The target is an E3 ubiquitin-protein ligase from Pentatominae, possibly a single domain of it.

Target sequence: MSQIVLKCRQCRKQLLDSTISPILSGHNSVLDAKSIIYPYCDNDCEDIINSLYLEETSFPEWILSSVDEAGWKKGKVKCPKCSARVGSFDFVSGRKCKCNENVLPPLHLIKSKVDFQLIETLD

Starting nanobody sequence: QVQLQESGGGLVQPGGSLRLSCAASGSISSLIFVGWYRQPPGKQREWVATITFADRITYADSVKGRFAISRDNAKNTVYLQMNDLKPEDTAVYYCNAYKRGQLSWGQGTQVTVSS

Predicted starting complex, target first:
Amino acid sequence: MSQIVLKCRQCRKQLLDSTISPILSGHNSVLDAKSIIYPYCDNDCEDIINSLYLEETSFPEWILSSVDEAGWKKGKVKCPKCSARVGSFDFVSGRKCKCNENVLPPLHLIKSKVDFQLIETLD
Amino acid sequence: QVQLQESGGGLVQPGGSLRLSCAASGSISSLIFVGWYRQPPGKQREWVATITFADRITYADSVKGRFAISRDNAKNTVYLQMNDLKPEDTAVYYCNAYKRGQLSWGQGTQVTVSS
């Protein structure tokens, strides 16, 4: 099973570990490493290509704290070390994917603001 | 397809109390969060309080210490206990709920605080 670690592109602070915090597509499916490296979308679902979404029940504590402070409304996701913006969240608007099939998960990281590292396990 | 119905609004004197209910058509234990919002006359809808699946609770500053959000999973209902009500609390109160892939809103219940 592959492990993905996301790091802040600016300061290299580790932001999450996919074995603890699963990474989702804009269609709410858990992504593996291949899907992140080689994203696939049948339609004009560019958000899947440019964004990494997180599962609410497994947010890392630094994200959960920020979301709590915002009352689960709207906000920016900022690196806990250097404060660079790495994503955003919006639990209120119910934004849909461009394909109009799904409400997007409310919190995403911006692919260009993070570096990811694949760690392959030998199981 | 979660349907939400608010109830418990009404007319109350300043300093009084009301308890709002947000009843869900499905199990509320599967919801990521339930929130309360209000829309005062002539103003934009504003956030009031949120309770999450892990019972993490947050309040807007304007209601802290006066309002309490809670839930009863057996009744599939989230409550907003409103104490020490003020004329500024007059609004239509809405609940919303988020489940992965679905955001739902109720129709609202009117709360009027007037002497």
């Amino acid at each position: 099973m592959s492990q993905i670690v996301l790091k802040c592109r600016q300061c290299r602070k580790q932001l999450l570990d996919s074995t603890i915090s699963p990474i989702l597509s804009g269609h709410n499916s858990v992504l593996d490493a291949k899907s992140i490296i080689y994203p696939y979308c049948d339609n004009d679902c560019e958000d899947i290509i440019n964004s990494l979404y997180l599962e609410e029940t497994s947010f890392p504590e630094w994200i959960l704290s920020s979301v709590d402070e915002a009352g689960w409304k709207k906000g920016k996701v900022k690196c806990p070390k250097c404060s660079a913006r790495v994503g955003s969240f919006d639990f209120v608007s119910g934004r849909k994917c461009k394909c109009n099939e799904n409400v997007l998960p409310p919190l995403h990281l911006i692919k260009s603001k993070v570096d990811f590292q694949l760690i392959e396990t030998l199981d | 397809q979660v349907q939400l119905q608010e109830s418990g609004g009404g007319l109350v004197q300043p300093g009084g109390s009301l308890r709002l209910s947000c009843a869900a058509s499905g199990s509320i234990s599967s919801l990521i969060f339930v929130g309360w919002y209000r829309q005062p006359p002539g103003k934009q809808r504003e956030w009031v309080a949120t309770i999450t699946f892990a019972d993490r609770i947050t309040y807007a500053d304007s209601v802290k210490g006066r309002f309490a959000i809670s839930r009863d999973n057996a009744k599939n209902t989230v409550y907003l206990q409103m104490n020490d009500l003020k004329p500024e609390d007059t609004a239509v109160y809405y609940c919303n709920a988020y489940k992965r892939g679905q955001l739902s809103w109720g129709q609202g219940t009117q709360v009027t605080v007037s002497s």

Every structure and effect here is computed rather than measured, with outcomes drawn from comparing predicted interfaces.

## Variant 1: positions 56 and 103

We begin by changing the binder's arginine 56 to lysine and leucine 103 to asparagine. Arg56, in CDR2, touches target Leu64 and forms a salt bridge with target Asp68; Leu103, in CDR3, rests against target Val92.

Predicted binding is essentially unchanged, so the starting design remains the running best. Lys56 touches Asp68 without the salt bridge, while Asn103 hydrogen-bonds to the backbone of target Phe91. Losses and gains may cancel.

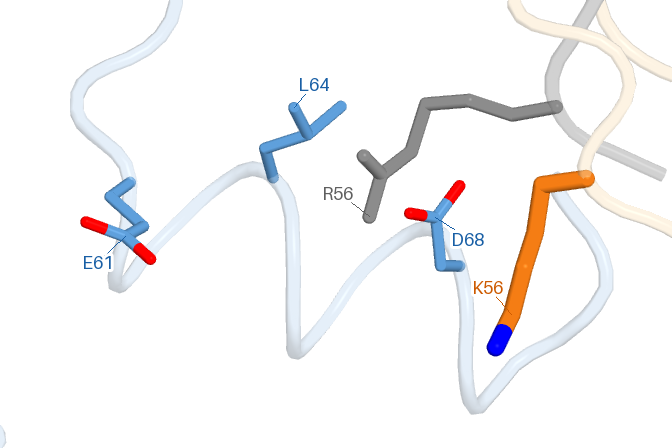
Arginine 56 (gray) to lysine (orange), with target Glu61, Leu64 and Asp68 in blue. Here and below, any dashes link polar atoms that lie close in one sampled model; only those that persist from model to model count as bonds in the text.

## Variant 2: position 53

Now take phenylalanine 53 to tryptophan, in CDR2, where the original ring lies against target Thr57.

This variant comes out ahead in the prediction and becomes the running best. Trp53 keeps that contact and reaches target Glu56, although binder Tyr98 loses its hydrogen bond to the same glutamate. The larger ring probably covers this target loop more fully.

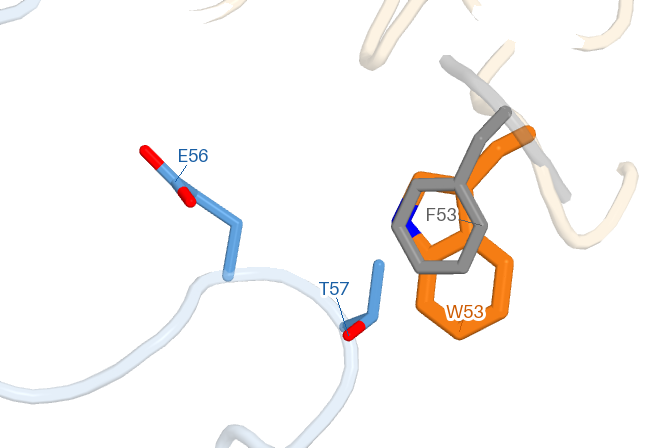
Phenylalanine 53 to tryptophan, beside target Glu56 and Thr57.

## Variant 3: positions 52 and 53

Two CDR2 neighbors change together: threonine 52 to asparagine and tryptophan 53 to serine. The threonine touches target Trp72, and the tryptophan covers target Glu56 and Thr57.

The modelled interface deteriorates sharply, and both mutations are dropped. The binder cannot be placed reliably, leaving no new contacts to read. Lost nonpolar surface is a plausible cause, but we cannot separate the two effects.

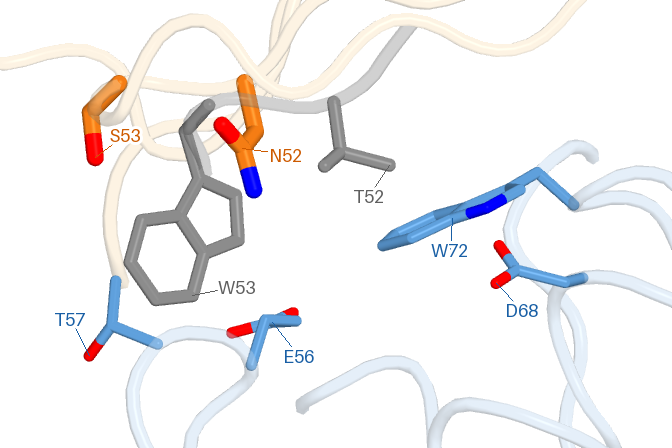
Tryptophan 53 to serine and threonine 52 to asparagine, with target Glu56, Thr57, Asp68 and Trp72.

## Variant 4: positions 98 and 101

In CDR3, we have tyrosine 98 to phenylalanine and glycine 101 to proline. Tyr98 sits against target Phe91 and Pro106, while Gly101 only grazes target Val103.

The pair is expected to enhance affinity, and both join the running best. Phe98 keeps the tyrosine's partners, and Pro101 settles against Val103. Shedding a hydroxyl and adding a nonpolar ring could each suit these hydrophobic surroundings.

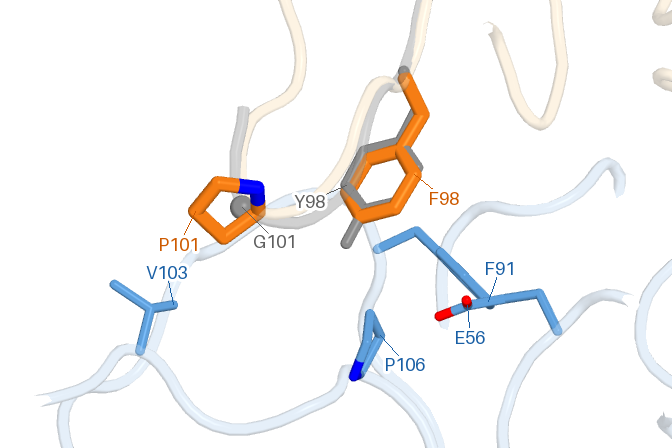
Tyrosine 98 to phenylalanine and glycine 101 to proline, with target Glu56, Phe91, Val103 and Pro106.

## Variant 5: positions 33 and 53

Next come phenylalanine 33 to leucine, in CDR1, and tryptophan 53 to tyrosine. Phe33 touches target Trp72 and Phe91; Trp53 now meets target Glu56, Thr57 and Trp72.

Predicted binding is greatly reduced, so neither is kept. No dependable arrangement of the complex emerges. Both side chains shrink, and either could loosen the fit around Trp72.

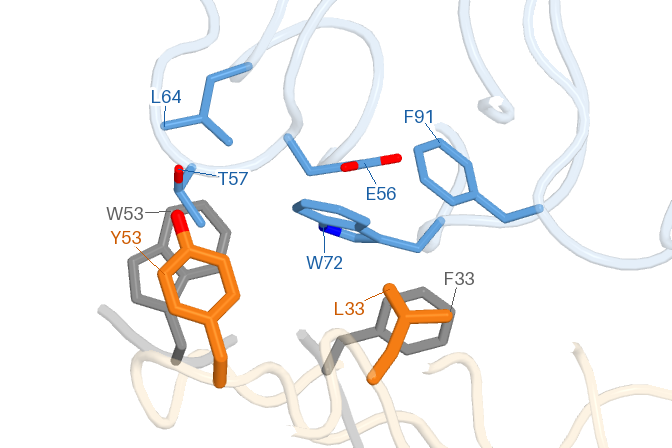
Tryptophan 53 to tyrosine and phenylalanine 33 to leucine, with target Glu56, Thr57, Leu64, Trp72 and Phe91.

## Variant 6: position 33

Here the only mutation is phenylalanine 33 to proline, again replacing the ring that meets target Trp72 and Phe91.

It comes out far behind in the prediction, and Phe33 stays. With the binder's placement uncertain, we can only infer a cause: proline removes aromatic packing and may also distort the backbone.

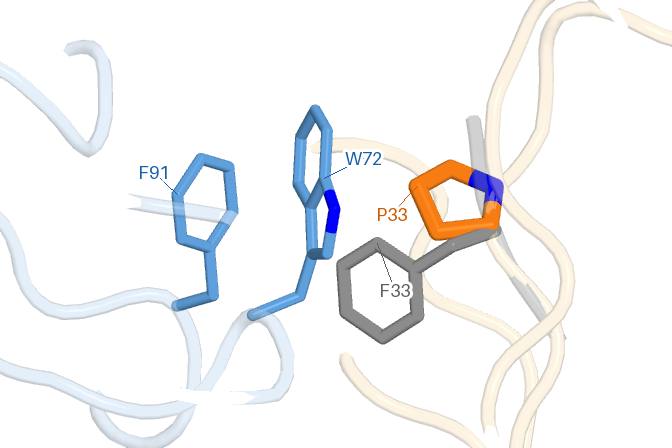
Phenylalanine 33 to proline, overlaid on the earlier design's pose, with target Trp72 and Phe91.

## Variant 7: positions 53 and 56

Consider tryptophan 53 to asparagine with arginine 56 to lysine. Trp53 contacts target Glu56, Thr57 and Trp72. Arg56 currently forms salt bridges with target Glu61 and Asp68 and leans on target Leu64.

Together they are expected to reduce affinity severely, and the running best stands. The prediction offers no trustworthy pose. Since variant 1 tolerates Lys56, losing the tryptophan is the likelier cause, though it is not isolated here.

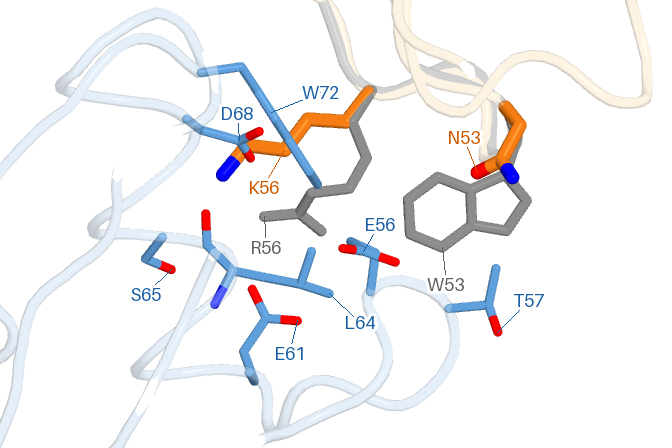
Arginine 56 to lysine and tryptophan 53 to asparagine, overlaid on the earlier pose, with target residues including Thr57, Glu61, Asp68 and Trp72.

## Variant 8: position 56

What about arginine 56 to leucine? This puts a nonpolar side chain where the arginine meets target Glu61, Leu64 and Asp68.

The modelled interface deteriorates badly, so Arg56 remains. Leu56 touches only Asp68, and binder Thr58 loses its contact with that aspartate. This acidic patch probably prefers a positively charged partner.

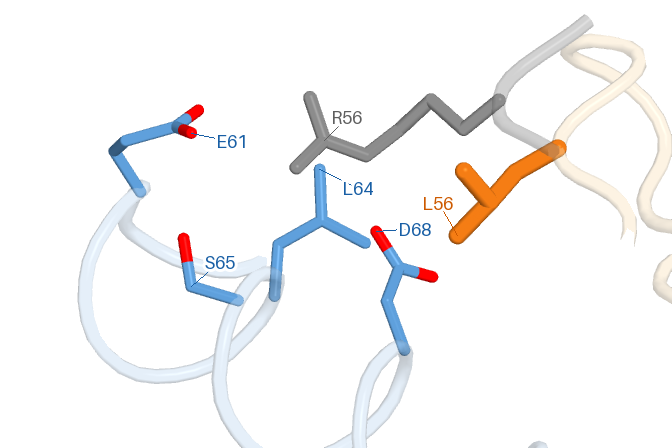
Arginine 56 to leucine, near target Glu61, Leu64, Ser65 and Asp68.

## Variant 9: positions 54 and 101

This variant combines alanine 54 to arginine, in CDR2, with proline 101 to glycine. Ala54 has no consistent target contact, and Pro101 rests on target Val103.

Predicted binding is improved, and both mutations carry forward. Arg54 lies against target Leu64, and Gly101 makes a backbone-to-backbone hydrogen bond with Val103. Binder Arg100 gains contact with target Leu24, while binder Arg56 lets go of target Glu61 and Leu64. Arginine's reach, glycine's flexibility or both may be responsible.

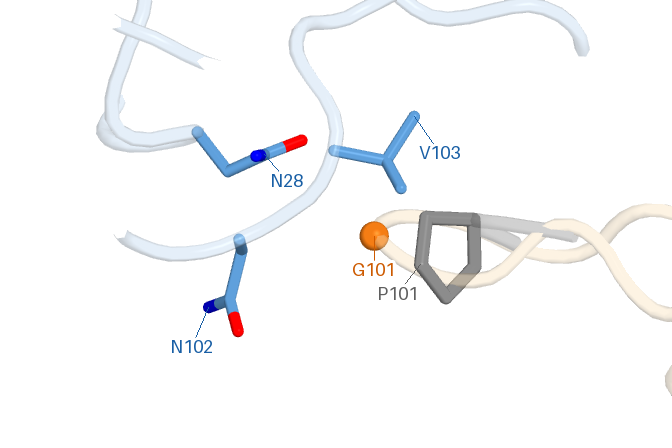
Proline 101 to glycine, with target Asn28, Asn102 and Val103.

## Variant 10: position 31

Back in CDR1, we look at leucine 31 to phenylalanine. The leucine makes no lasting contact with the target.

The two designs come out about level in the prediction, and Leu31 stays. Phe31 finds no steady partner either, which probably explains why the extra bulk matters so little.

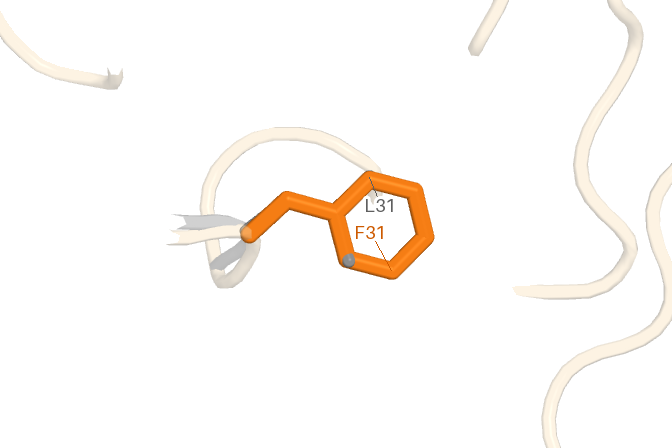
Leucine 31 to phenylalanine, with no target residue near enough to draw.

## Variant 11: position 56

Now arginine 56 to lysine appears alone. In the running best, the arginine lies against target Asp68 and forms a salt bridge with it.

The modelled interface improves, and Lys56 is kept. It still touches Asp68 but lacks the salt bridge, so the contacts do not explain the gain. Unlike leucine, lysine preserves the positive charge; its neutral showing in variant 1 involves another background and a second mutation.

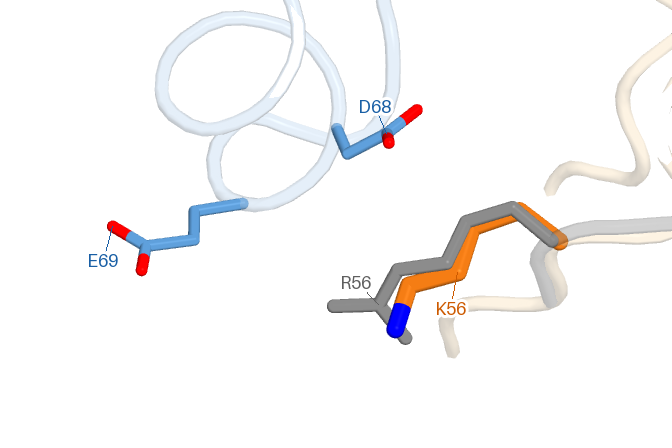
Arginine 56 to lysine, beside target Asp68 and Glu69.

## Variant 12: position 53

We turn to tryptophan 53 to serine by itself. The ring currently lies against target Thr57 and Trp72.

This mutation is expected to reduce affinity greatly and is discarded. Ser53 has no stable contact, and over in CDR3 the binder loses its hydrogen bonds to target Asn28 and Val103. The large ring may therefore help seat the whole nanobody.

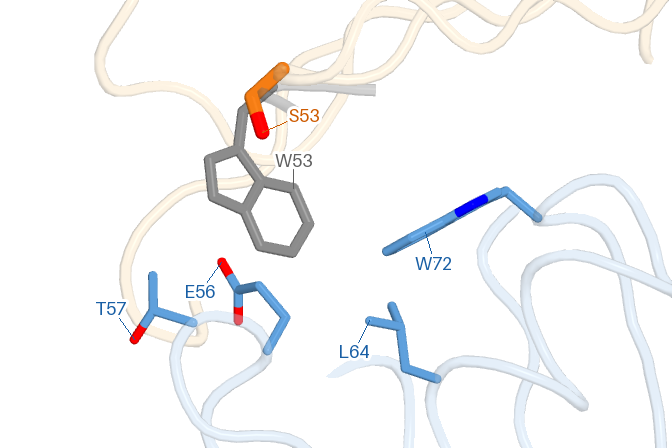
Tryptophan 53 to serine, with target Glu56, Thr57, Leu64 and Trp72.

## Variant 13: positions 58 and 98

Here we pair threonine 58 to valine, in CDR2, with phenylalanine 98 to leucine. Thr58 just brushes target Asp68 and Gly71; Phe98 contacts target Glu56, Phe91 and Pro106.

The variant comes out behind in the prediction, leaving the running best in place. Val58 meets Gly71, Leu98 keeps the ring's partners, and binder Tyr37 and Trp105 reach target Val92. However, the CDR3 hydrogen bonds to target Asn28 and Val103 disappear, which may outweigh those gains. Either mutation could be responsible.

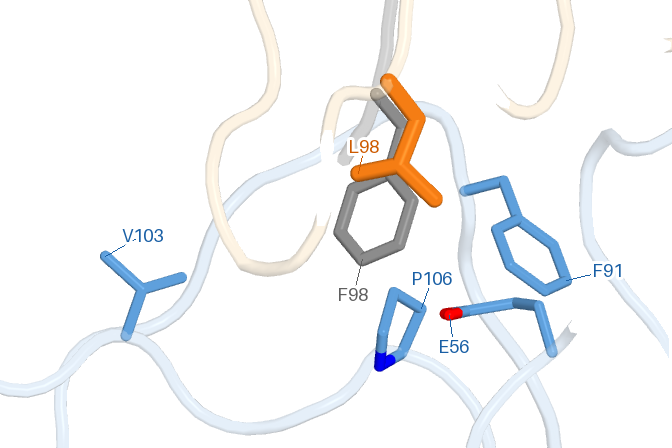
Phenylalanine 98 to leucine, with target Glu56, Phe91, Val103 and Pro106.

## Variant 14: positions 53 and 103

Now tryptophan 53 to serine accompanies leucine 103 to proline. Trp53 touches target Thr57 and Trp72, while Leu103 touches target Val92 and Gly94.

Predicted binding is sharply reduced, and neither is retained. The complex is too uncertain to show new contacts. Ser53 alone already causes a large predicted loss, so we learn little about the proline.

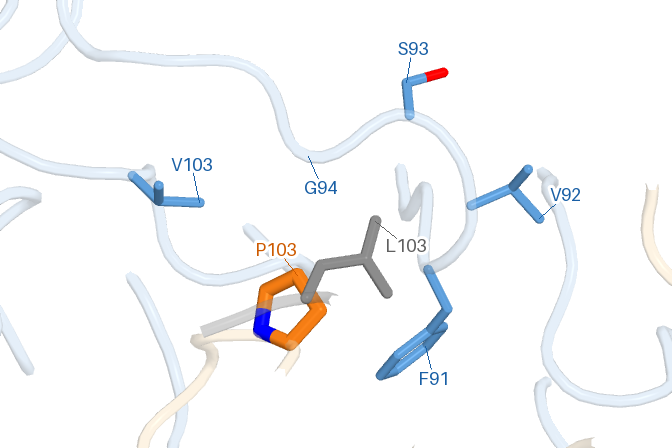
Leucine 103 to proline, with target Phe91, Val92, Ser93, Gly94 and Val103.

## Variant 15: position 50

Take threonine 50 to leucine, in CDR2. The threonine nestles against target Gly71 and Trp72 and hydrogen-bonds to the glycine's backbone.

The modelled interface deteriorates steeply, so Thr50 stays. Leu50 retains only Trp72, binder Trp47 loses Gly71, and binder Arg100 loses target Asn28. Leucine has no hydroxyl to offer and is probably too bulky for this close approach.

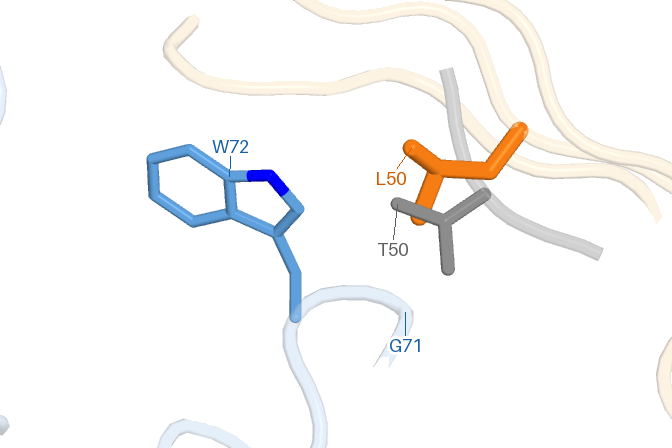
Threonine 50 to leucine, beside target Gly71 and Trp72.

## Variant 16: position 101

Consider glycine 101 to alanine. This CDR3 glycine shares a backbone hydrogen bond with target Val103.

Predicted binding is reduced, and Gly101 is retained. Ala101 loses the bond and only skims Val103. Glycine may permit a backbone shape that the bond requires, while alanine achieves neither that bond nor proline's packing.

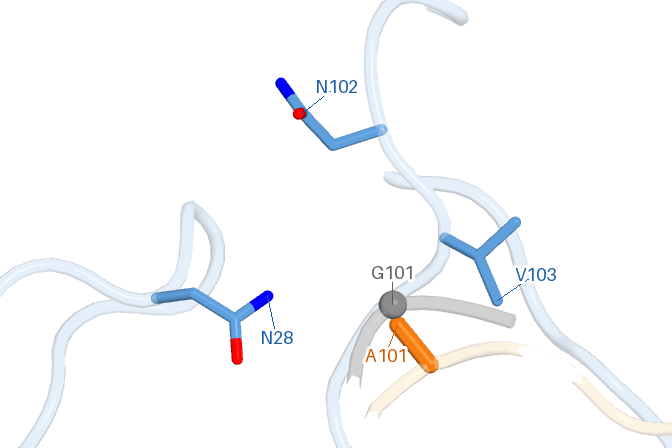
Glycine 101 to alanine, with target Asn28, Asn102 and Val103.

## What the predictions favor

The overall best is variant 11, which comes out far ahead of the start, with a confidently predicted interface. It carries phenylalanine 53 to tryptophan, alanine 54 to arginine, arginine 56 to lysine and tyrosine 98 to phenylalanine.

Final sequence: QVQLQESGGGLVQPGGSLRLSCAASGSISSLIFVGWYRQPPGKQREWVATITWRDKITYADSVKGRFAISRDNAKNTVYLQMNDLKPEDTAVYYCNAFKRGQLSWGQGTQVTVSS

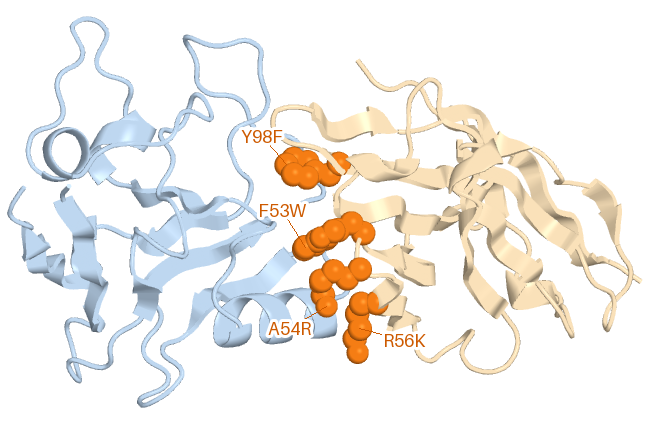
The final complex, with the target pale blue, the binder pale orange and side chains that differ from the start as orange spheres.

So what does this target want? The predictions favor surrounding its Trp72 with binder Ile32, Phe33, Thr50, Thr52 and Trp53. Single mutations make the clearest case for a large aromatic ring at 53 and a small hydrogen-bonding side chain at 50; both variants replacing Phe33 also fall far behind. Along the target helix, the favored design has binder Lys56 beside target Asp68 and binder Arg54 on target Leu64.

In CDR3, the predictions favor Phe98 against target Phe91 and Pro106, and Gly101 bonded to target Val103, with binder Arg100 and Leu103 supplying further contacts. Support for Arg54 and Phe98 comes only from paired mutations. On the binder, the predictions argue against small polar residues at 53, leucine at 50 or 56, proline at 33 and alanine at 101.